The surface this nanobody covers consists of a helix, the loop that follows it and a short strand, with hydrophobic side chains set among polar ones. It belongs to a 2-deoxy-5-keto-D-gluconate 6-phosphate aldolase domain-containing protein from Pseudomonadota. All structures here are computed, so every effect on binding is a prediction, not a measurement.

Target sequence: HGNIGTQLISWPQEHVVKCLVFFHPEDAHGLRLEQEQKIAEVYHACCQSGHELLLEVILPATMPRSDELYLRAISRFYNLGIYPDWWKL

Starting nanobody: DVQLVESGGGLVQAGGSLRLSCAASGFTFSKSLDYWGRQAPGKGREWVSGITYSGGSIAYAKSVKGRFTISRDNAKNTLYLQMNNLKPEDTALYYCARLDDDYGMRTYWGQGTQVTVSS

Computed backbone of the complex, before any changes:
């Protein structure tokens, strides 16, 4: 049982990694790309370590929540190949 | 406990049509966000289309928009994907998924049904 060298690999397997994502439907592509790259790095780390990933979607406070916005947020990450085990919407 | 079972796949010539079904069972709630995904040999998963419980909101991947139609029959707890004008690049294992409408929304996956489009 050797050291694997990553922080996630040393964690108990039952831990769920939680990551926050800010989803603004009108955001510029550059801002979204930076967040998406960071989330992809966490997702790949979870895949390597075997931990579950939870994504919490943060919407602007002024936007009413709707099933349409949830669908847009989820589909965005799925189109990028990021498949969390859990969502908090 | 919960189960999603896809059916309706097969071999079809380019330009043809298929209708996929996904039967859900074991869920205690009918409110969900449902979607179809696919995975071609040697490639990562690709989201295809999603639909809200009410059917009031529907989204499609750009690659299938105008050719595929998602629908759901809540009385039968069944999700459908009508695929028209099929192309060889649509060849993939098609699977459905359901995002539960409970707190801690866990994703559930079906086993998939193979669609093969010949030129």
């Amino acid at each position: 049982h050797g050291n694997i060298g990553t922080q996630l690999i040393s964690w108990p397997q039952e831990h769920v990694v939680k990551c926050l994502v800010f989803f603004h439907p009108e955001d510029a592509h550059g801002l979204r790309l930076e967040q998406e790259q960071k989330i992809a790095e966490v997702y790949h780390a979870c895949c390597q370590s075997g931990h579950e990933l939870l994504l919490e979607v943060i919407l602007p406070a002024t936007m009413p929540r709707s099933d349409e916005l949830y669908l847009r947020a989820i589909s965005r990450f799925y189109n990028l190949g990021i498949y969390p085990d859990w969502w908090k919407l | 406990d919960v189960q999603l079972v896809e059916s309706g796949g097969g071999l079809v010539q380019a330009g043809g049509s298929l209708r996929l079904s996904c039967a859900a069972s074991g869920f205690t709630f009918s409110k969900s966000l449902d979607y179809w995904g696919r995975q071609a040999p040697g490639k990562g998963r690709e989201w295809v289309s999603g639909i809200t419980y009410s059917g009031g909101s529907i989204a499609y991947a750009k690659s299938v928009k105008g050719r595929f139609t998602i629908s759901r029959d809540n009385a039968k707890n069944t999700l459908y994907l009508q695929m028209n004008n099929l192309k060889p690049e649509d060849t993939a294992l098609y699977y459905c998924a359901r995002l539960d409408d409970d707190y801690g929304m866990r994703t559930y996956w079906g086993q998939g049904t193979q669609v093969t489009v010949s030129s």

Numbering runs sequentially along each chain and follows no antibody scheme. At the start, the binder's CDR1 and CDR2 loops and framework Trp47 face the target helix, from Asp67 to Asn79. Binder Arg45 and Trp109 meet target Tyr83 in the loop, while CDR3 runs along target Asp85 to Leu89. Each round edits the working design, the best nanobody so far, and is judged against it.

What happens when Ile51 and Ala59 in CDR2 both change to Phe? The pair is predicted to be deleterious. Ala59 rests against target Leu71, which Ile51 only grazes. Two rings may be too bulky here, but the variant has no reliable pose to confirm that.

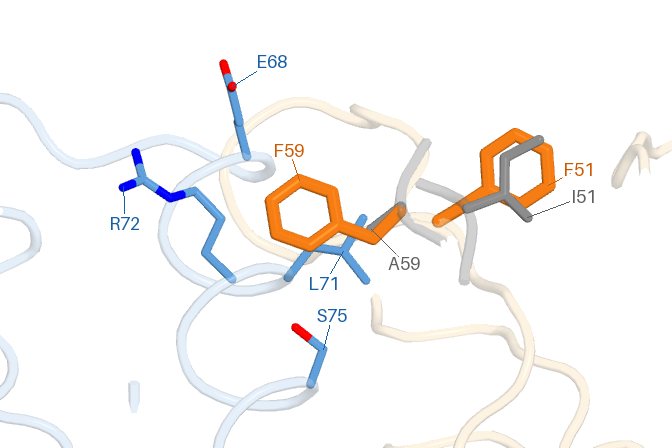
Ile51 to Phe and Ala59 to Phe, overlaid on the earlier pose near target Leu71 and Ser75, with old side chains gray, new ones orange and target residues blue. Dashes in these pictures mark polar contacts in a single prediction; some don't hold up in repeat predictions, and the text doesn't count them.

How do Met105 to Leu and Thr107 to Leu fare in CDR3? Together they are predicted to be deleterious. The original residues form backbone hydrogen bonds with target Trp87 and Asp85, respectively. Leucine can make such bonds too, and with the new pose uncertain, the contacts leave the result unexplained.

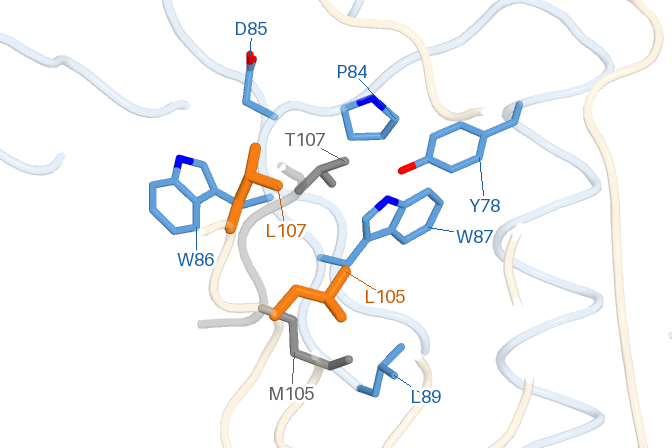
Met105 to Leu and Thr107 to Leu beside target Asp85, Trp87 and Leu89.

What about Thr52 to His, Ser57 to His and Leu99 to Phe? This round is predicted to be deleterious. In CDR2, Thr52 touches target Asp67 and Leu71, and Ser57 touches Glu68; in CDR3, Leu99 lies against target Ile74 and Trp87. Every replacement is larger, so crowding is plausible, though no dependable pose emerges.

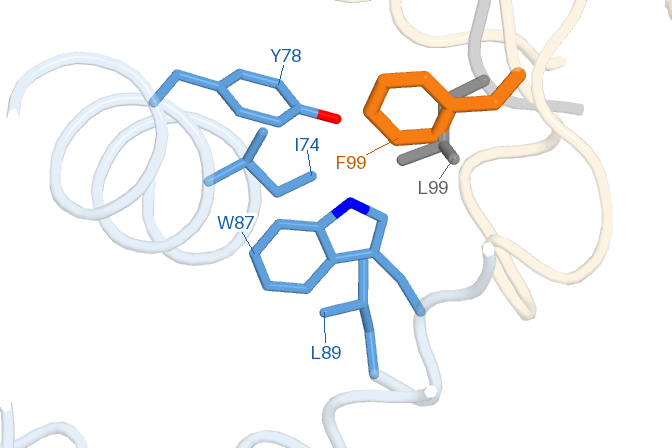
Leu99 to Phe, overlaid on the earlier pose near target Ile74, Tyr78 and Trp87.

What comes of Ser57 to Ile with Thr107 to Asn? The prediction is deleterious. Isoleucine puts a nonpolar group where serine meets the target's acidic Glu68. Asparagine removes threonine's beta branch, which may favor the extended backbone that pairs with target Asp85. Either could matter, but the variant cannot be placed with confidence.

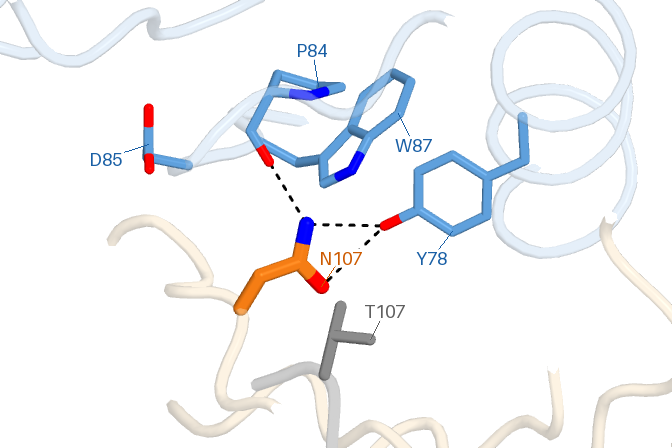
Thr107 to Asn beside target Pro84 and Asp85.

How does CDR3 respond to Leu99 to Trp and Arg106 to His? These edits are predicted to be deleterious. Arg106 forms a salt bridge with target Glu52 and leans on Trp86, roles that a shorter, mostly uncharged histidine may fill poorly. Tryptophan also adds considerable bulk near target Ile74 and Trp87. The new contacts remain unresolved.

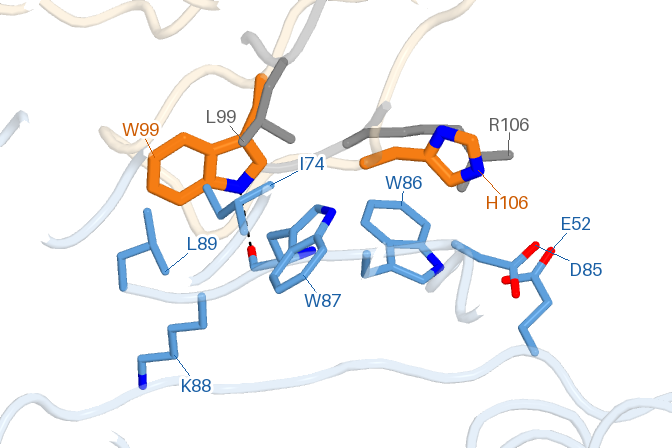
Leu99 to Trp and Arg106 to His among target Glu52, Ile74, Trp86 and Trp87.

What follows from Leu33 to Ile, Gly50 to Leu and Met105 to Leu? The combination is predicted to be beneficial and becomes the working design. In CDR1, Leu33 only skims target Tyr70 and Ile74, whereas Ile33 sits against Leu71 and Ile74. In CDR2, Gly50 hardly reaches target Leu71, but Leu50 covers Leu71, Ile74 and Ser75. Burying this largely hydrophobic helix face probably helps, although no edit is tested alone. Binder Trp47 gains a hydrogen bond to target Asn79, while binder Tyr35 loses one to target Tyr78.

Leu105 preserves methionine's backbone bond with target Trp87 and its contacts with Trp87 and Leu89. That makes Thr107 to Leu the likelier problem in the second round.

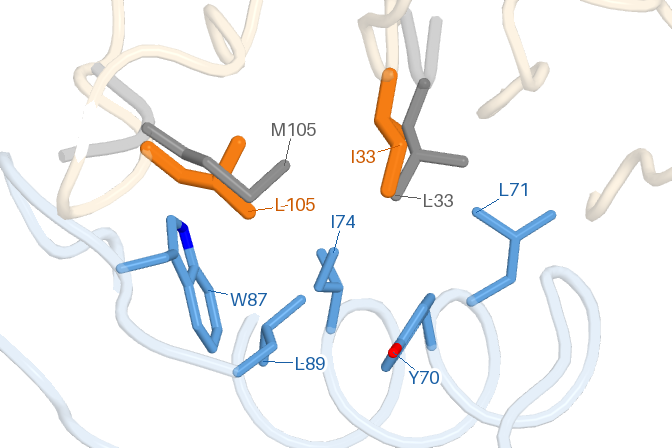
Leu33 to Ile and Met105 to Leu with target Leu71, Ile74, Trp87 and Leu89.

What is the effect of Lys31 to Tyr with Tyr103 to Gly? It is predicted to be beneficial, and both edits carry forward. Lys31 in CDR1 has no steady partner, but Tyr31 hydrogen bonds to target Asp67, whose carboxylate suits a hydroxyl donor. In CDR3, Gly103 gives up only a faint touch on target Trp86. The new bond may contribute to the gain, which comes even though binder Ile33 loses target Ile74 and binder Leu105 loses target Leu89.

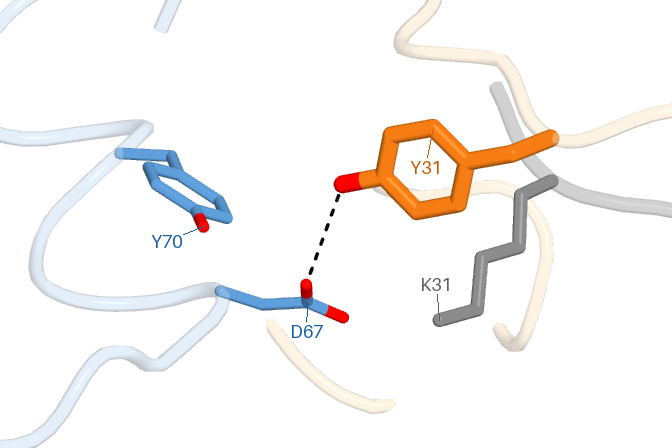
Lys31 to Tyr beside target Asp67 and Tyr70.

Where do Thr52 to Tyr and Arg106 to Asn lead? They are predicted to be strongly deleterious. Compact Thr52 fits against target Asp67 and Leu71, and Arg106 now has target Trp86 as its steady partner. Tyrosine might crowd the helix and asparagine might fall short of the ring, but there is no trustworthy pose to check.

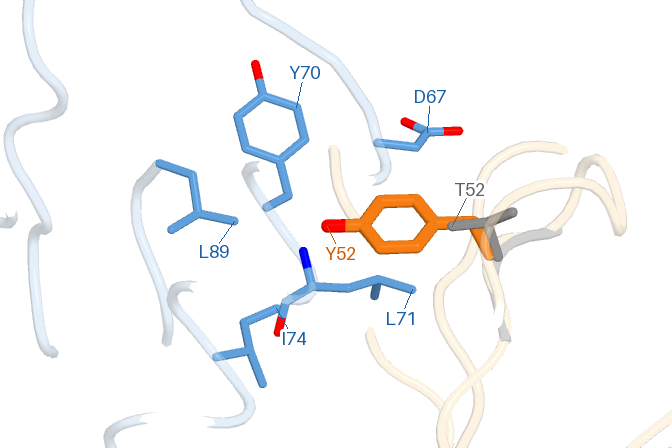
Thr52 to Tyr, overlaid on the earlier pose near target Asp67 and Leu71.

How do Asp34 to Met and Ser57 to Ala compare with the working design? The variant is predicted to be strongly deleterious. Position 34 in CDR1 has no steady target contact either way, so any effect there is probably indirect. Ala57 keeps target Asp67 but trades Leu71 for Glu68. Binder Tyr53 gains contact with target Asp67, yet the hydrogen bonds from binder Tyr31 to Asp67 and from binder Thr107 to the target's Pro84 backbone disappear, which may explain the drop.

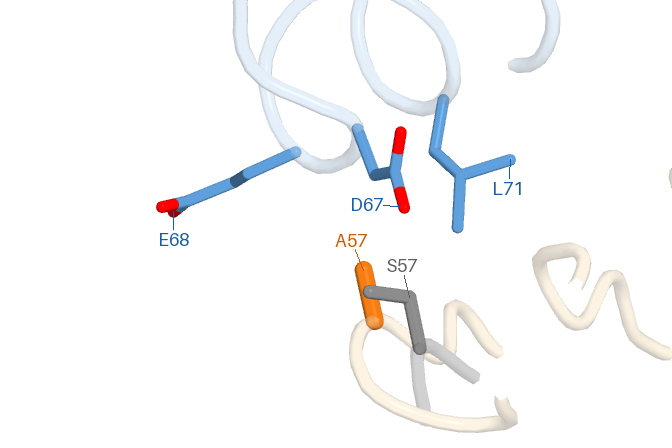
Ser57 to Ala beside target Asp67, Glu68 and Leu71.

What if the edits are Ile33 to Val and Arg106 to Trp? A strongly deleterious effect is predicted. Valine shortens a side chain that meets target Leu71, and tryptophan replaces a flexible, charged neighbor of target Trp86 with a rigid ring system. Without a reliable pose, the cause stays open.

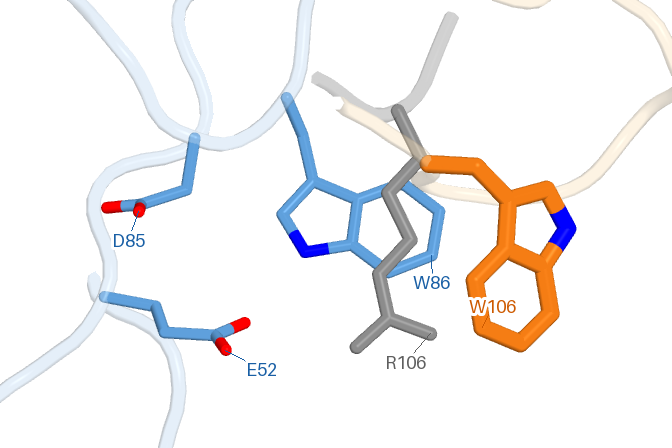
Arg106 to Trp, overlaid on the earlier pose near target Glu52 and Trp86.

And Ile58 to Phe with Arg106 to Tyr? This pair is also predicted to be strongly deleterious. Ile58 in CDR2 merely brushes target Leu71, while Arg106 lies on target Trp86. Arginine's positive charge can interact favorably with a tryptophan ring, so its loss may matter, but the modelled complex is too uncertain to tell.

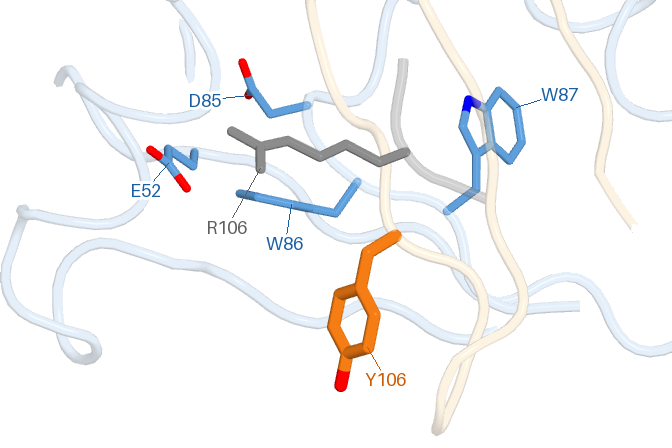
Arg106 to Tyr near target Glu52, Asp85 and Trp86.

What do Leu99 to Phe and Leu105 to Ile do? They are predicted to be deleterious. Phe99 reaches target Ile74 and Tyr78 as well as Trp87, but the pose shifts. Ile105 meets target Leu54 and Trp86 and loses the backbone bond with Trp87, whose backbone now bonds to binder Thr107. On the helix, binder Tyr31 loses its bond to target Asp67, and binder Ser57 leaves Asp67 and Leu71. The added packing apparently cannot offset the displaced contacts.

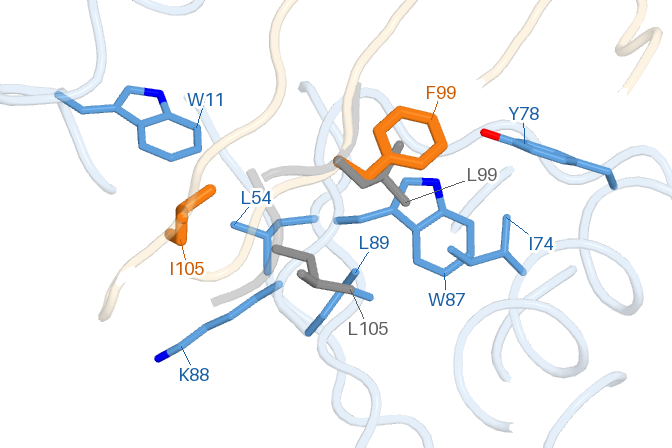
Leu99 to Phe and Leu105 to Ile near target Leu54, Ile74, Tyr78 and Trp87, with the old binder overlaid on the new pose.

How does Leu50 to Gly with Gly104 to Ile turn out? The round is predicted to be strongly deleterious. In CDR3, Ile104 reaches target Leu54, Trp86 and Lys88, where glycine makes little contact. Gly50, however, gives up leucine's hold on target Leu71, Ile74 and Ser75. Binder Trp47 loses its bond to target Asn79, while binder Tyr35 regains its bond to target Tyr78. Uncovering the helix seems the likelier cost.

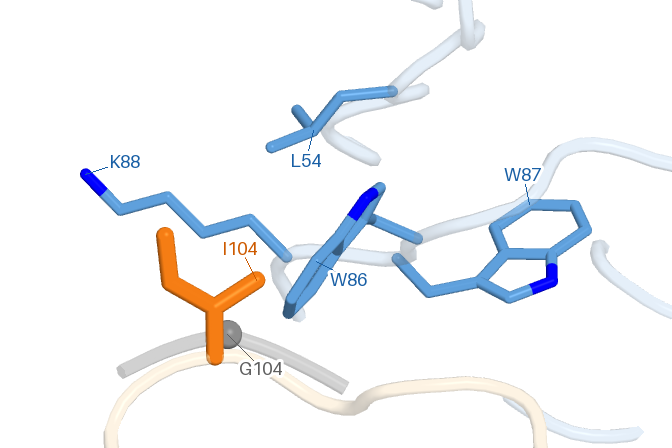
Gly104 to Ile beside target Leu54, Trp86 and Lys88.

What results from Ser57 to His and Leu105 to Tyr? The edits are predicted to be strongly deleterious. Ser57 sits against target Asp67 and Leu71, and Leu105 both touches target Trp87 and pairs with its backbone. Rings may fit poorly at either site, though no clear pose supports this.

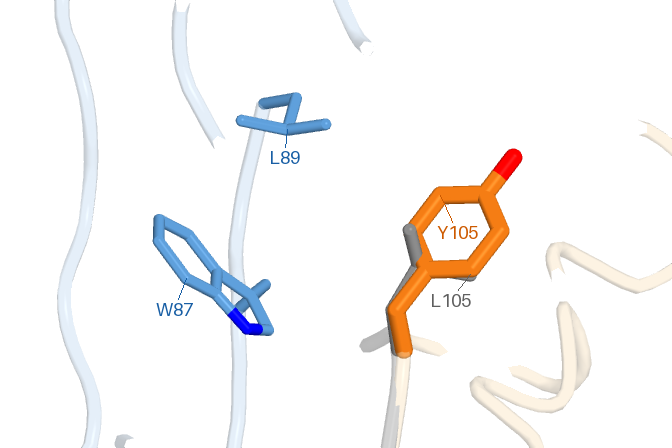
Leu105 to Tyr, overlaid on the earlier pose near target Trp87 and Leu89.

What about Phe29 to Ser with Gly104 to Val? This pair is predicted to be beneficial and joins the working design. Position 29 in CDR1 has no steady target contact before or after. Val104 settles against target Trp86 and Lys88, where glycine only grazes the strand, and binder Ile33 regains target Ile74. Valine suits an extended backbone and offers nonpolar surface to the tryptophan ring and lysine's carbon chain. That is a plausible source of the gain, though Ser29 may contribute.

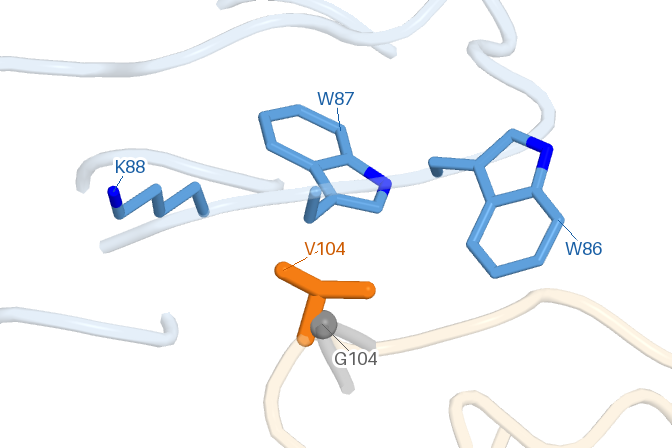
Gly104 to Val beside target Trp86, Trp87 and Lys88.

How do Ile58 to Met and Thr107 to Phe fare? They are predicted to be strongly deleterious. Position 58 stays at the fringe of target Leu71. Thr107 hydrogen bonds to the backbone of target Pro84 and Asp85, and Phe107 exchanges those bonds for contact with target Tyr78 and Trp87. Binder Ile33, Arg45 and Ser57 also lose contacts. The loop's backbone appears to need a polar partner.

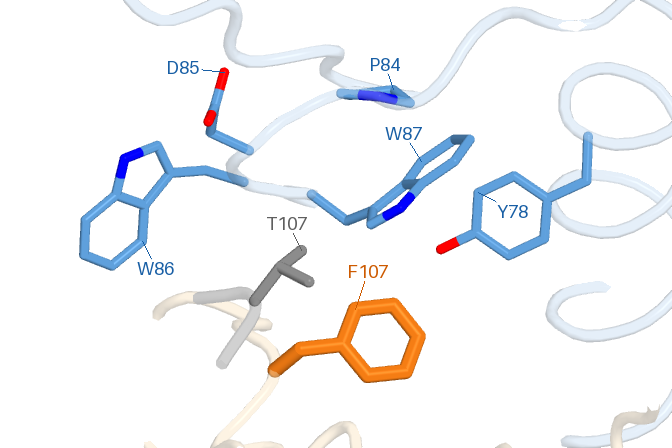
Thr107 to Phe among target Tyr78, Pro84, Asp85 and Trp87.

What happens with Ser57 to Asn and Arg106 to Met? The outcome is predicted to be strongly deleterious. Asn57 keeps serine's partners and adds target Glu68, and Met106 still lies on target Trp86, so the local contacts explain little. The cost may lie elsewhere: binder Ile33 and Leu50 lose target Ile74 and Leu71, respectively, and binder Thr107 loses its bond to target Pro84.

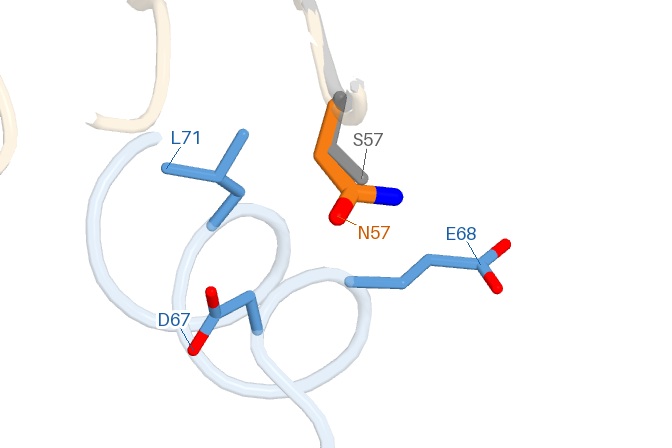
Ser57 to Asn beside target Asp67, Glu68 and Leu71.

What comes of Leu50 to Gly with Thr107 to Pro? Together they are predicted to be strongly deleterious. Gly50 again uncovers the helix, and binder Trp47 again loses its bond to target Asn79. Pro107 still touches target Asp85 but, having neither a hydroxyl nor a backbone NH, keeps none of threonine's hydrogen bonds. Both edits probably contribute.

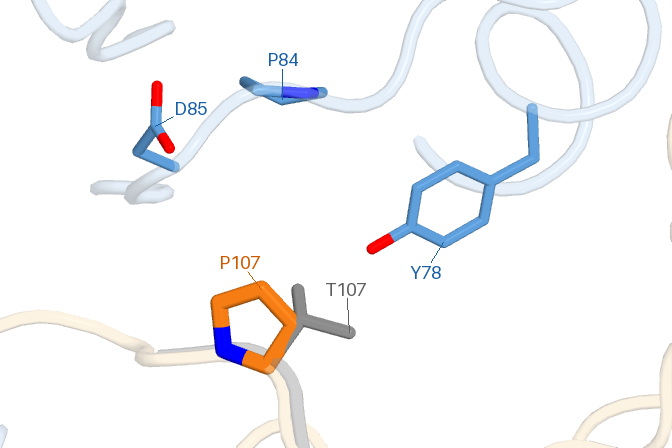
Thr107 to Pro near target Pro84 and Asp85, with the old binder overlaid on the new pose.

Where do Thr52 to Gly and Arg106 to Tyr lead? The prediction is strongly deleterious. Gly52 keeps only a faint touch on target Asp67 and Leu71, and binder Ser57 leaves Leu71. Tyr106 stays against target Trp86, but neighboring binder Thr107 loses hydrogen bonds to target Pro84 and Asp85. New helix contacts from binder Ile33, Leu50 and Tyr53 apparently do not compensate.

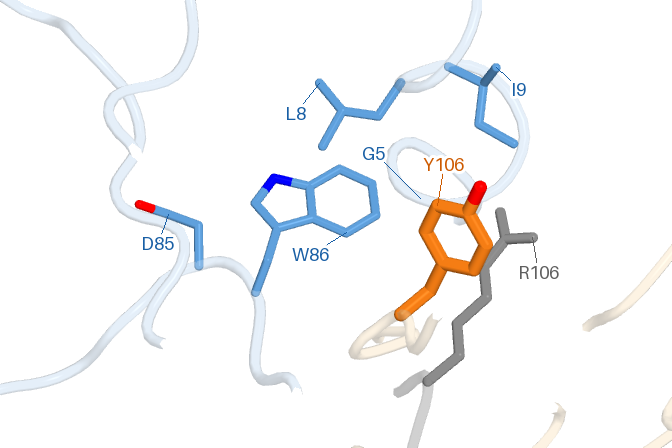
Arg106 to Tyr near target Leu8, Ile9, Asp85 and Trp86.

Which design is best overall? It is the working design from the fifteenth round, carrying Phe29 to Ser, Lys31 to Tyr, Leu33 to Ile, Gly50 to Leu, Tyr103 to Gly, Gly104 to Val and Met105 to Leu. It is predicted to be far better than the start, with moderate confidence in its modelled interface.

Final nanobody: DVQLVESGGGLVQAGGSLRLSCAASGFTSSYSIDYWGRQAPGKGREWVSLITYSGGSIAYAKSVKGRFTISRDNAKNTLYLQMNNLKPEDTALYYCARLDDDGVLRTYWGQGTQVTVSS

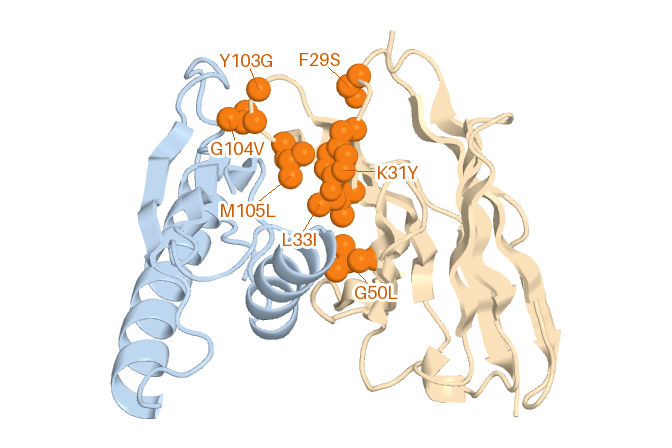
The whole final complex, with the target pale blue, the binder pale orange and side chains that differ from the start as orange spheres.

What does this target want from a binder? On the helix, the predictions favor branched hydrophobic side chains, binder Ile33 and Leu50, over target Leu71 and Ile74. Around them, they favor a hydrogen bond donor, binder Tyr31, for target Asp67, and small polar residues at binder positions 52 and 57. Binder Tyr35, Arg45 and Trp47 cover target Tyr78, Asn79 and Tyr83, though no round edits them. Along the loop and strand, the favored binder residues are Leu99 and Leu105 against target Trp87, Val104 and Arg106 against target Trp86, and Thr107 bonded to the backbone of target Pro84 and Asp85.

The predictions disfavor variants that return binder position 50 to glycine, replace Arg106 or Thr107, or put rings at positions 52, 57, 99 or 105. Because every round combines edits, these preferences are inferences. Overall, the models favor adding modest hydrophobic bulk where contact is thin while keeping CDR3 paired with the target's backbone.